Q: The target is a nucleic acid-binding protein from Chloroflexota, or possibly one domain of it: MSRANSHIPTRTCVICRSKRPKNELLRLVKMPEGTVELDRSGRLNGRGAYICSNCDLLDDTRSNIQVHKSRLTKALKTEIDSSTLTRISKAISSQA

The starting binder is this minibinder: DEEIEALLDRVQDAKDSMPPEYEKEINKLYELLQAIARTEDPRERAKLIREFRRLARQIPGEIIEDFLEAAEEFIEAVRRRSS

Modelled complex:
């Protein structure tokens, strides 16, 4: 049923599970030294995961933050704590 | 350089899908690909390509298949650009 004339790859947001063109998603990277960063260039070396820019990582409606941590931990293969989640959310929010 | 950038995106996607037990190996392979792209001397580039292929063999073929396919296309495109 897929009828695609587009060759833009899609990825699934690890938070909301929507599939979007890769260029509409933000990449998070587990750096070799173990820290997690927002990959603005798309070229940082490390394991990556994708999220929508619109996903509210800090939405605390009944354990949503724990779900976000769990999904990011699973995707990046590293423990994601609340301070990391907050730092990433702030980096996303600092828009031009 | 749209071809080179698109091939690097494919390499990165395959790297992001690797099992975590190969994370250090795949990060090293990706680093070698970037070095291959930066190196202008064909003899030095050939040494880097040989090292890349030697290390890639250490990962089971069914695991590295998608990464290696994209990486070899990337290497060939880099060689054409630098000819």

A: Every structure and binding outcome here is predicted, not measured.

Q: The binder has no reliable placement on the target, so Glu23 and Glu31 in its second helix have no known partners. With E23D/E31R, would the model call it stronger or weaker?

A: Neither; predicted binding is comparable. Shortening one acid and reversing the other's charge leaves the placement uncertain, and the starting binder remains the running best.

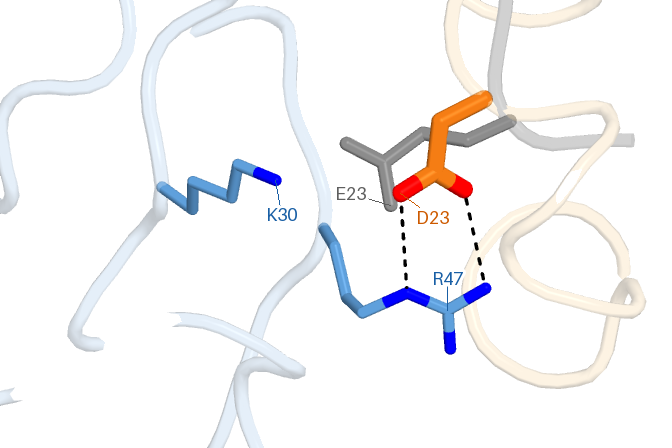
E23D is shown near target Lys30 and Arg47, with the old side chain gray, the new one orange and target residues blue. Dashes in these pictures mark polar contacts in a single prediction; only those that persist from model to model count as bonds in the text.

Q: Binder Asp13, in the first helix, and Tyr30, in the second, also lack assigned contacts. Following D13Q/Y30W, how does predicted binding compare with the running best?

A: It is worse. The design loses a negative charge and gains a larger ring, but without a dependable pose neither can be blamed.

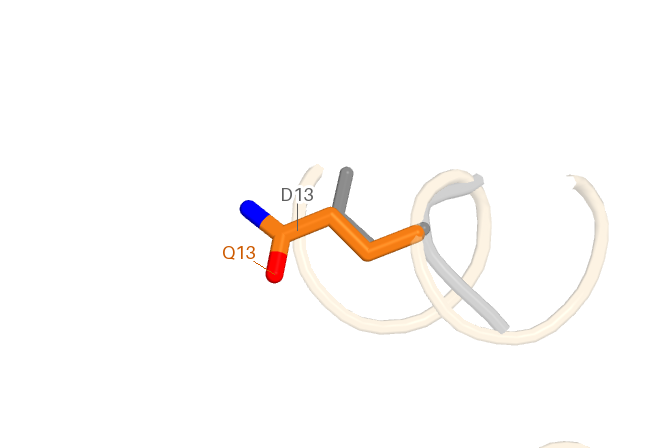
D13Q is shown with the old binder laid onto the new pose and no target residue close enough to draw.

Q: Is Q12E/E31D, at two binder positions without established partners, a predicted improvement?

A: No, a predicted regression. The target is rich in arginine and lysine, yet this extra negative charge brings no clear docking.

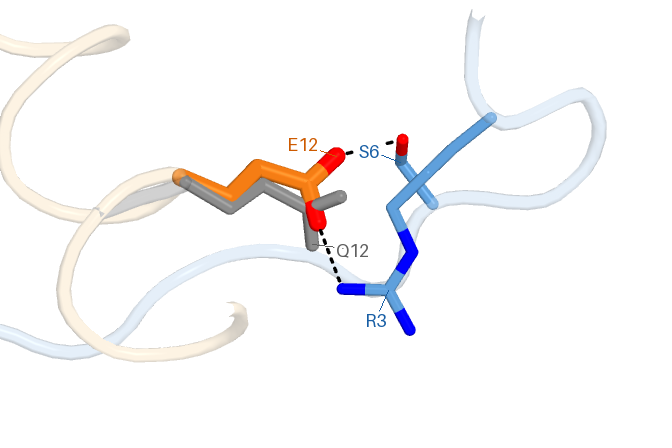
Q12E is shown near target Arg3 and Ser6, with the old binder laid onto the new pose.

Q: Would E23M/Y30R, replacing an acid and an aromatic ring with unknown contacts, tighten or loosen the modelled grip?

A: Loosen it. The pose stays unresolved. Added positive charge may suit a basic target poorly, though no contacts confirm that.

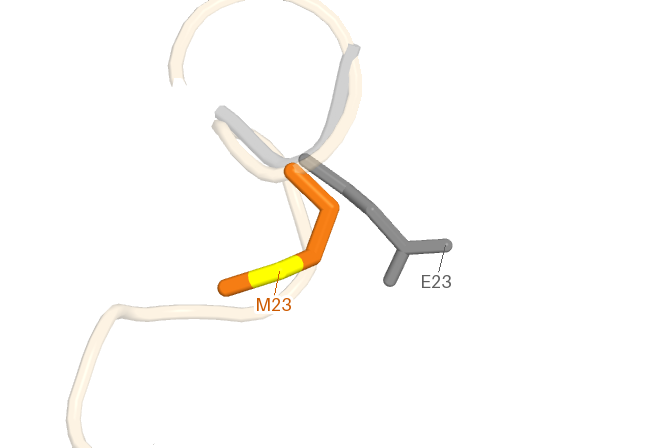
E23M is shown with the old binder laid onto the new pose and no target residue within drawing range.

Q: Binder Leu8, in the first helix, has no defined partner either. Would L8Q/E23Y make a stronger or weaker binder in the prediction?

A: Weaker. A hydrophobic side chain turns polar and an acid turns aromatic, with no trustworthy interface to explain the drop.

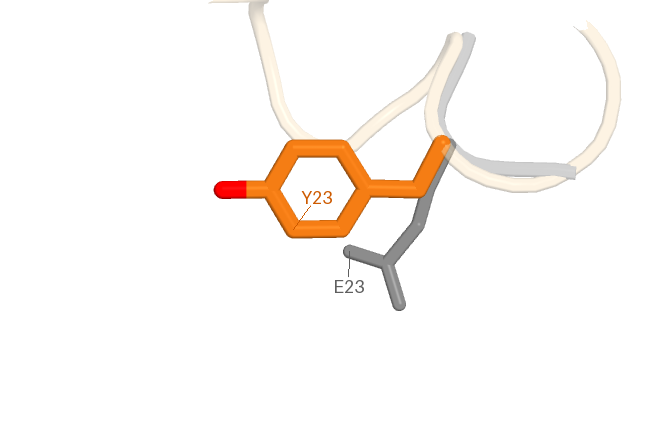
E23Y is shown with the old binder laid onto the new pose and no target residue near enough to appear.

Q: D13Y/E31Y swaps two binder acids, their contacts unknown, for tyrosines. How does it compare with the running best?

A: It is predicted to bind worse. Neither ring finds a definite site, and the lost charge may reduce attraction to the target.

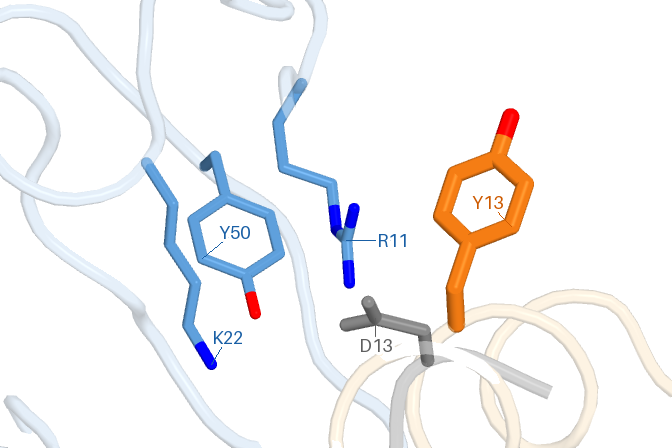
D13Y is shown with target Arg11, Lys22 and Tyr50.

Q: Binder Asp16 and Gln34, one in each of these helices, have no identified contacts. Does D16N/Q34N improve computed binding?

A: No, it sets it back. One edit removes a charge and the other shortens an amide, but the pose is too uncertain to show why that matters.

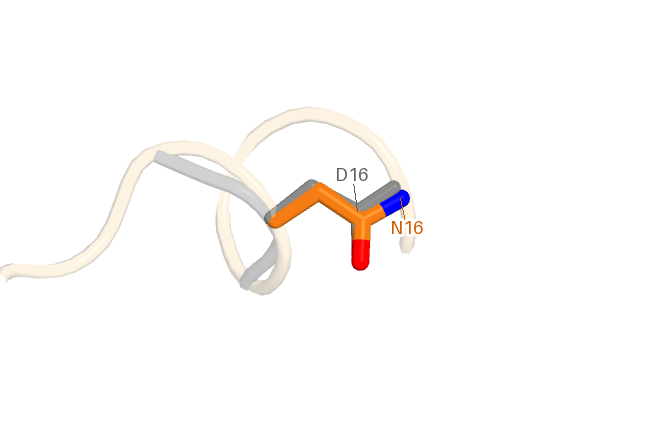
D16N is shown with the old binder laid onto the new pose and no target residue close enough to draw.

Q: Would D9I/K15D, at first-helix positions with no known partners, be expected to tighten or loosen the hold?

A: Loosen it. The binder becomes more negative overall and still has no settled position, so net charge alone seems insufficient.

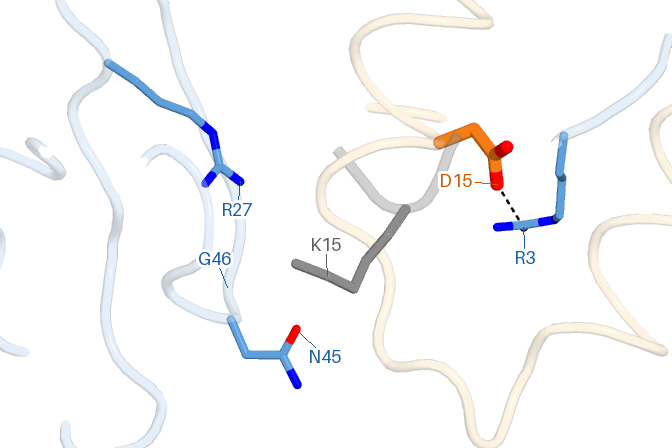
K15D is shown with target Arg3, Arg27, Asn45 and Gly46.

Q: D9E/D13N changes two binder aspartates a helical turn apart, neither with assigned contacts. Is predicted binding stronger or weaker?

A: Weaker. These are chemically modest edits, and no reliable contacts emerge to account for the result.

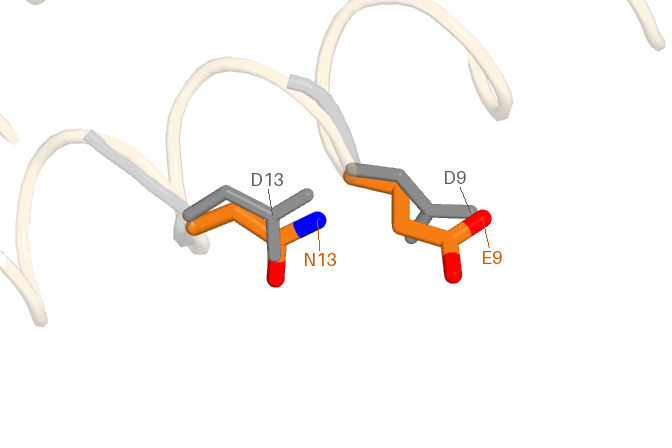
D9E/D13N is shown with the old binder laid onto the new pose and no target residue within drawing range.

Q: Following Q12N/D13E, at neighbouring binder positions whose partners are undetermined, how does the design compare with the running best?

A: Its computed binding is worse. The amide shortens and the acid lengthens, while the docking remains unclear.

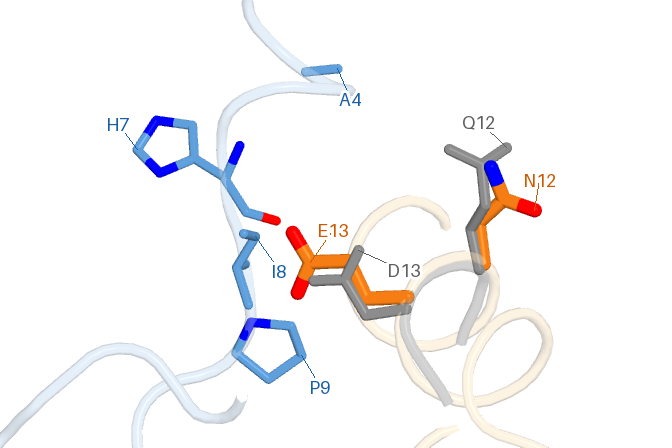
Q12N/D13E is shown near target Ala4, His7, Ile8 and Pro9, with the old binder laid onto the new pose.

Q: Is D9W/D13P, again replacing binder aspartates without known contacts, an improvement in the model?

A: No, a regression. There is still no credible pose. Both charges go, and proline tends to disrupt a helix, so either could contribute.

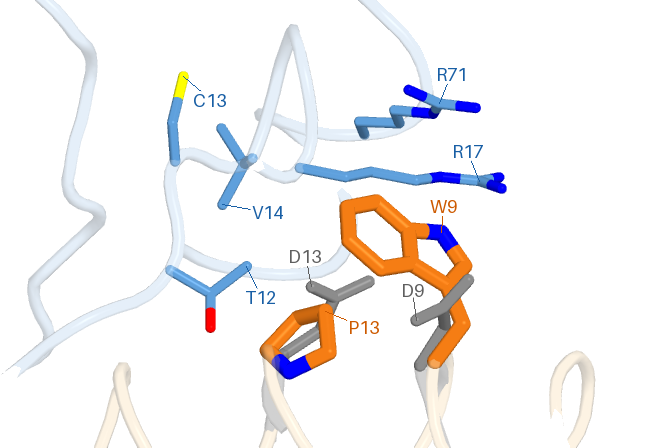
D9W/D13P is shown near target Thr12, Cys13, Val14, Arg17 and Arg71, with the old binder laid onto the new pose.

Q: Binder Lys15 and Glu23 have no established partners. Would K15H/E23D tighten or loosen the predicted grip?

A: Tighten it greatly, and this design becomes the running best. A confident pose appears, with binder His15 resting against target Gly46 and Arg47, and binder Asp23 forming a salt bridge to that arginine. Largely neutral histidine probably sits beside arginine more comfortably than lysine does. Still, neither edit earns the credit alone: E23D brought no gain when paired with E31R, and K15H has no separate test.

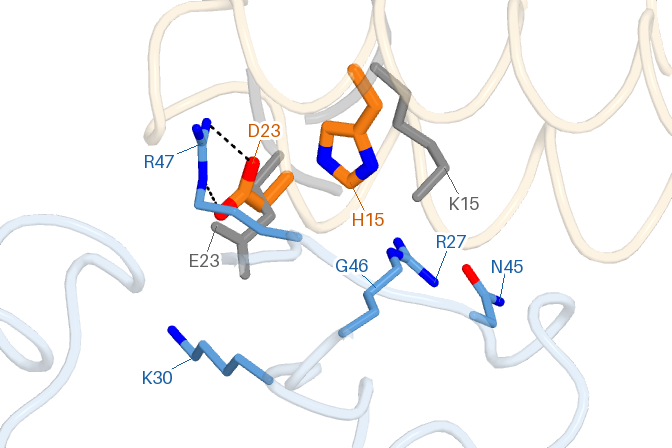
K15H/E23D is shown with target Arg27, Lys30, Asn45, Gly46 and Arg47.

Q: With K15H/E23D carried forward, binder Glu5 in the first helix forms a salt bridge with target Arg43, and binder Gln34 hydrogen-bonds to that arginine's backbone. Would E5W/Q34N be modelled as stronger or weaker?

A: Much weaker. Binder Trp5 lies against Arg43 without a charge to pair with it, and Asn34 bonds to target Asn45 instead. The pose shifts: binder Leu8 and Tyr30 lose touch with Arg43, and binder Asn27 loses its backbone hydrogen bond with Asn45. Loosening around this target loop probably explains the fall, though the edits cannot be separated.

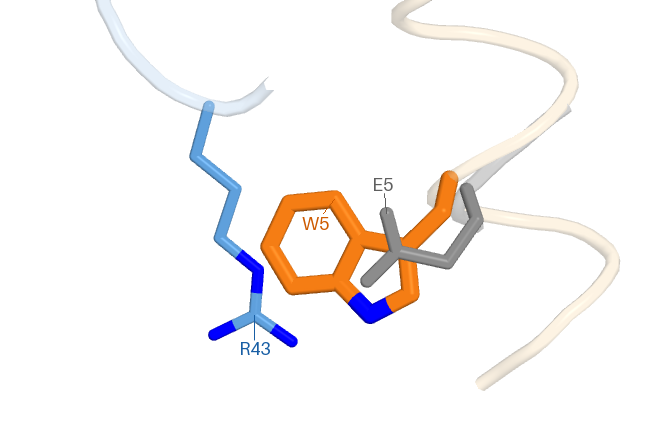
E5W is shown with target Arg43.

Q: Binder Tyr30 and Gln34 both hydrogen-bond to the backbone of target Arg43, and Tyr30 also leans on target Asn45. Following Y30W/Q34M, how does the design compare with the running best?

A: It is predicted to bind better and becomes the running best. Both hydrogen bonds go, but binder Trp30 lies against Arg43 and Asn45, while Met34 makes no lasting contact. Binder Gln12 now nestles against Arg43 rather than target Arg27, and binder Asn27 gains close contact with Asn45. The broader ring may cover this loop better, although the edits come together. Y30W also appears in the weaker D13Q/Y30W design, so any benefit probably depends on the surrounding residues.

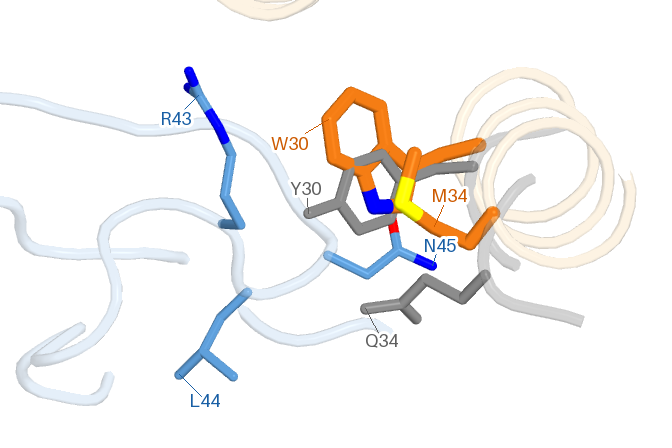
Y30W/Q34M is shown with target Arg43, Leu44 and Asn45.

Q: In that design, binder Asp13 makes a salt bridge with target Arg11, and binder Glu31 hydrogen-bonds to target Asn45. Does D13Q/E31R improve predicted binding?

A: No, it is a large regression. Gln13 still touches Arg11 but cannot form the salt bridge, and Arg31 finds no stable partner. Binder Asp9 gains contacts with target Pro9 and Arg11, and Gln12 bonds to target Lys22. Meanwhile, target Arg43 loses its salt bridge with Asp9, its backbone hydrogen bond with binder Glu5 and its contact with Leu8. Making the binder more positive against this basic surface plausibly unsettles the first helix.

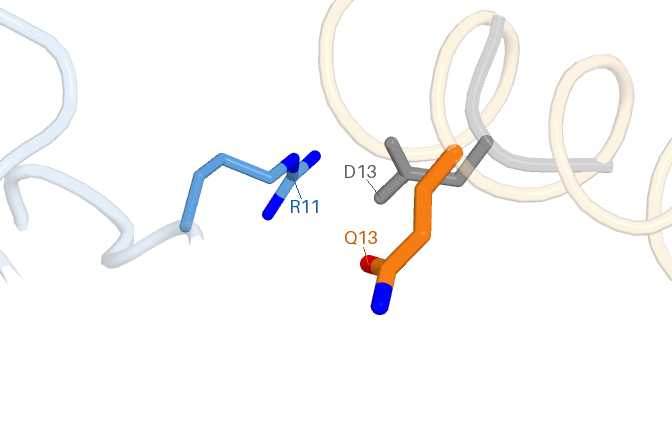
D13Q is shown with target Arg11.

Q: Binder Gln12 hydrogen-bonds to the backbone of target Gly42 and to Arg43, which it also rests against. Binder Asp16 has backbone hydrogen bonds involving target Arg47 and Gly48, and sits close against Gly48. Would Q12F/D16T tighten or loosen the modelled hold?

A: Loosen it sharply, and the pose becomes uncertain again. Phenylalanine cannot replace glutamine's side-chain hydrogen bonds, and branched, neutral threonine may fit poorly where aspartate sat. Either or both could be responsible.

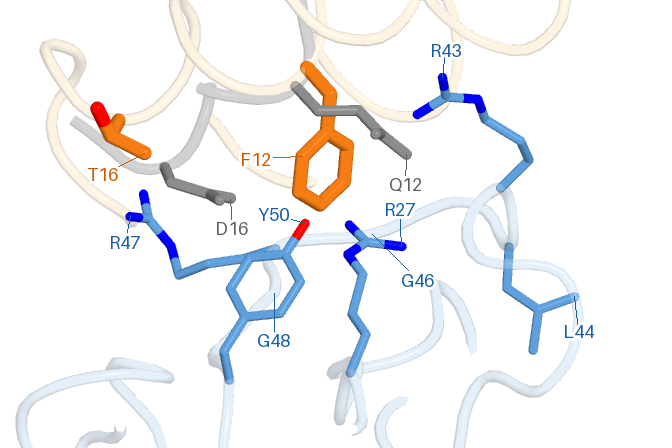
Q12F/D16T is shown laid onto the earlier design's pose, with target Arg27, Arg43, Leu44, Gly46, Arg47, Gly48 and Tyr50.

Q: Which design is best overall?

A: The one carrying K15H/E23D/Y30W/Q34M, which has a confident modelled interface and is predicted to bind far better than the start: DEEIEALLDRVQDAHDSMPPEYDKEINKLWELLMAIARTEDPRERAKLIREFRRLARQIPGEIIEDFLEAAEEFIEAVRRRSS

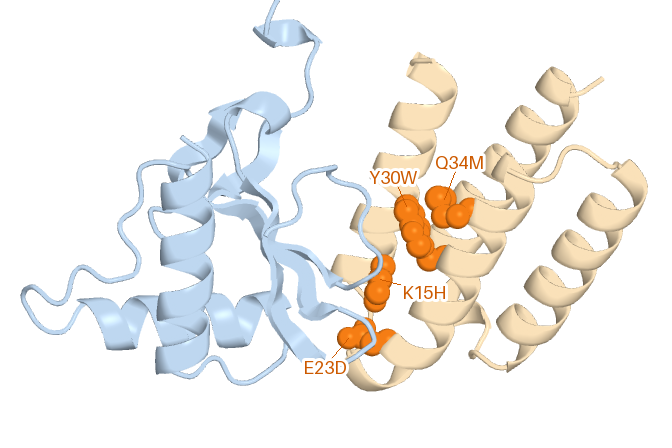
The whole final complex is shown with the target pale blue, the binder pale orange and side chains that differ from the start as orange spheres.

Q: What does this target want from a binder?

A: The predictions favor two helices holding the target's stretch from Gly42 to Gly48, with acids placed to meet particular basic residues. Binder Glu5 and Asp9 pair with target Arg43, Asp9 also with Lys22, Asp13 with Arg11, and Asp23 with Arg47.

They favor hydrogen-bonding groups along that stretch: binder Gln12 at target Gly42 and Arg43, Asp16 at Arg47 and Gly48, and Asn27 and Glu31 at Asn45. Close-fitting side chains complete the surface, with binder Leu8 against Arg43, His15 against Gly46 and Arg47, and the broad ring of Trp30 across Arg43 and Asn45. At the edge, binder Met18 makes a backbone hydrogen bond with Arg47 and Pro20 touches target Lys77. Position 34 appears not to need a target contact.

The predictions disfavor removing the interface acids, adding positive charge at binder position 31, and putting bulky rings at positions 5 or 12. Because every edit comes paired with another, these preferences are inferences about combinations.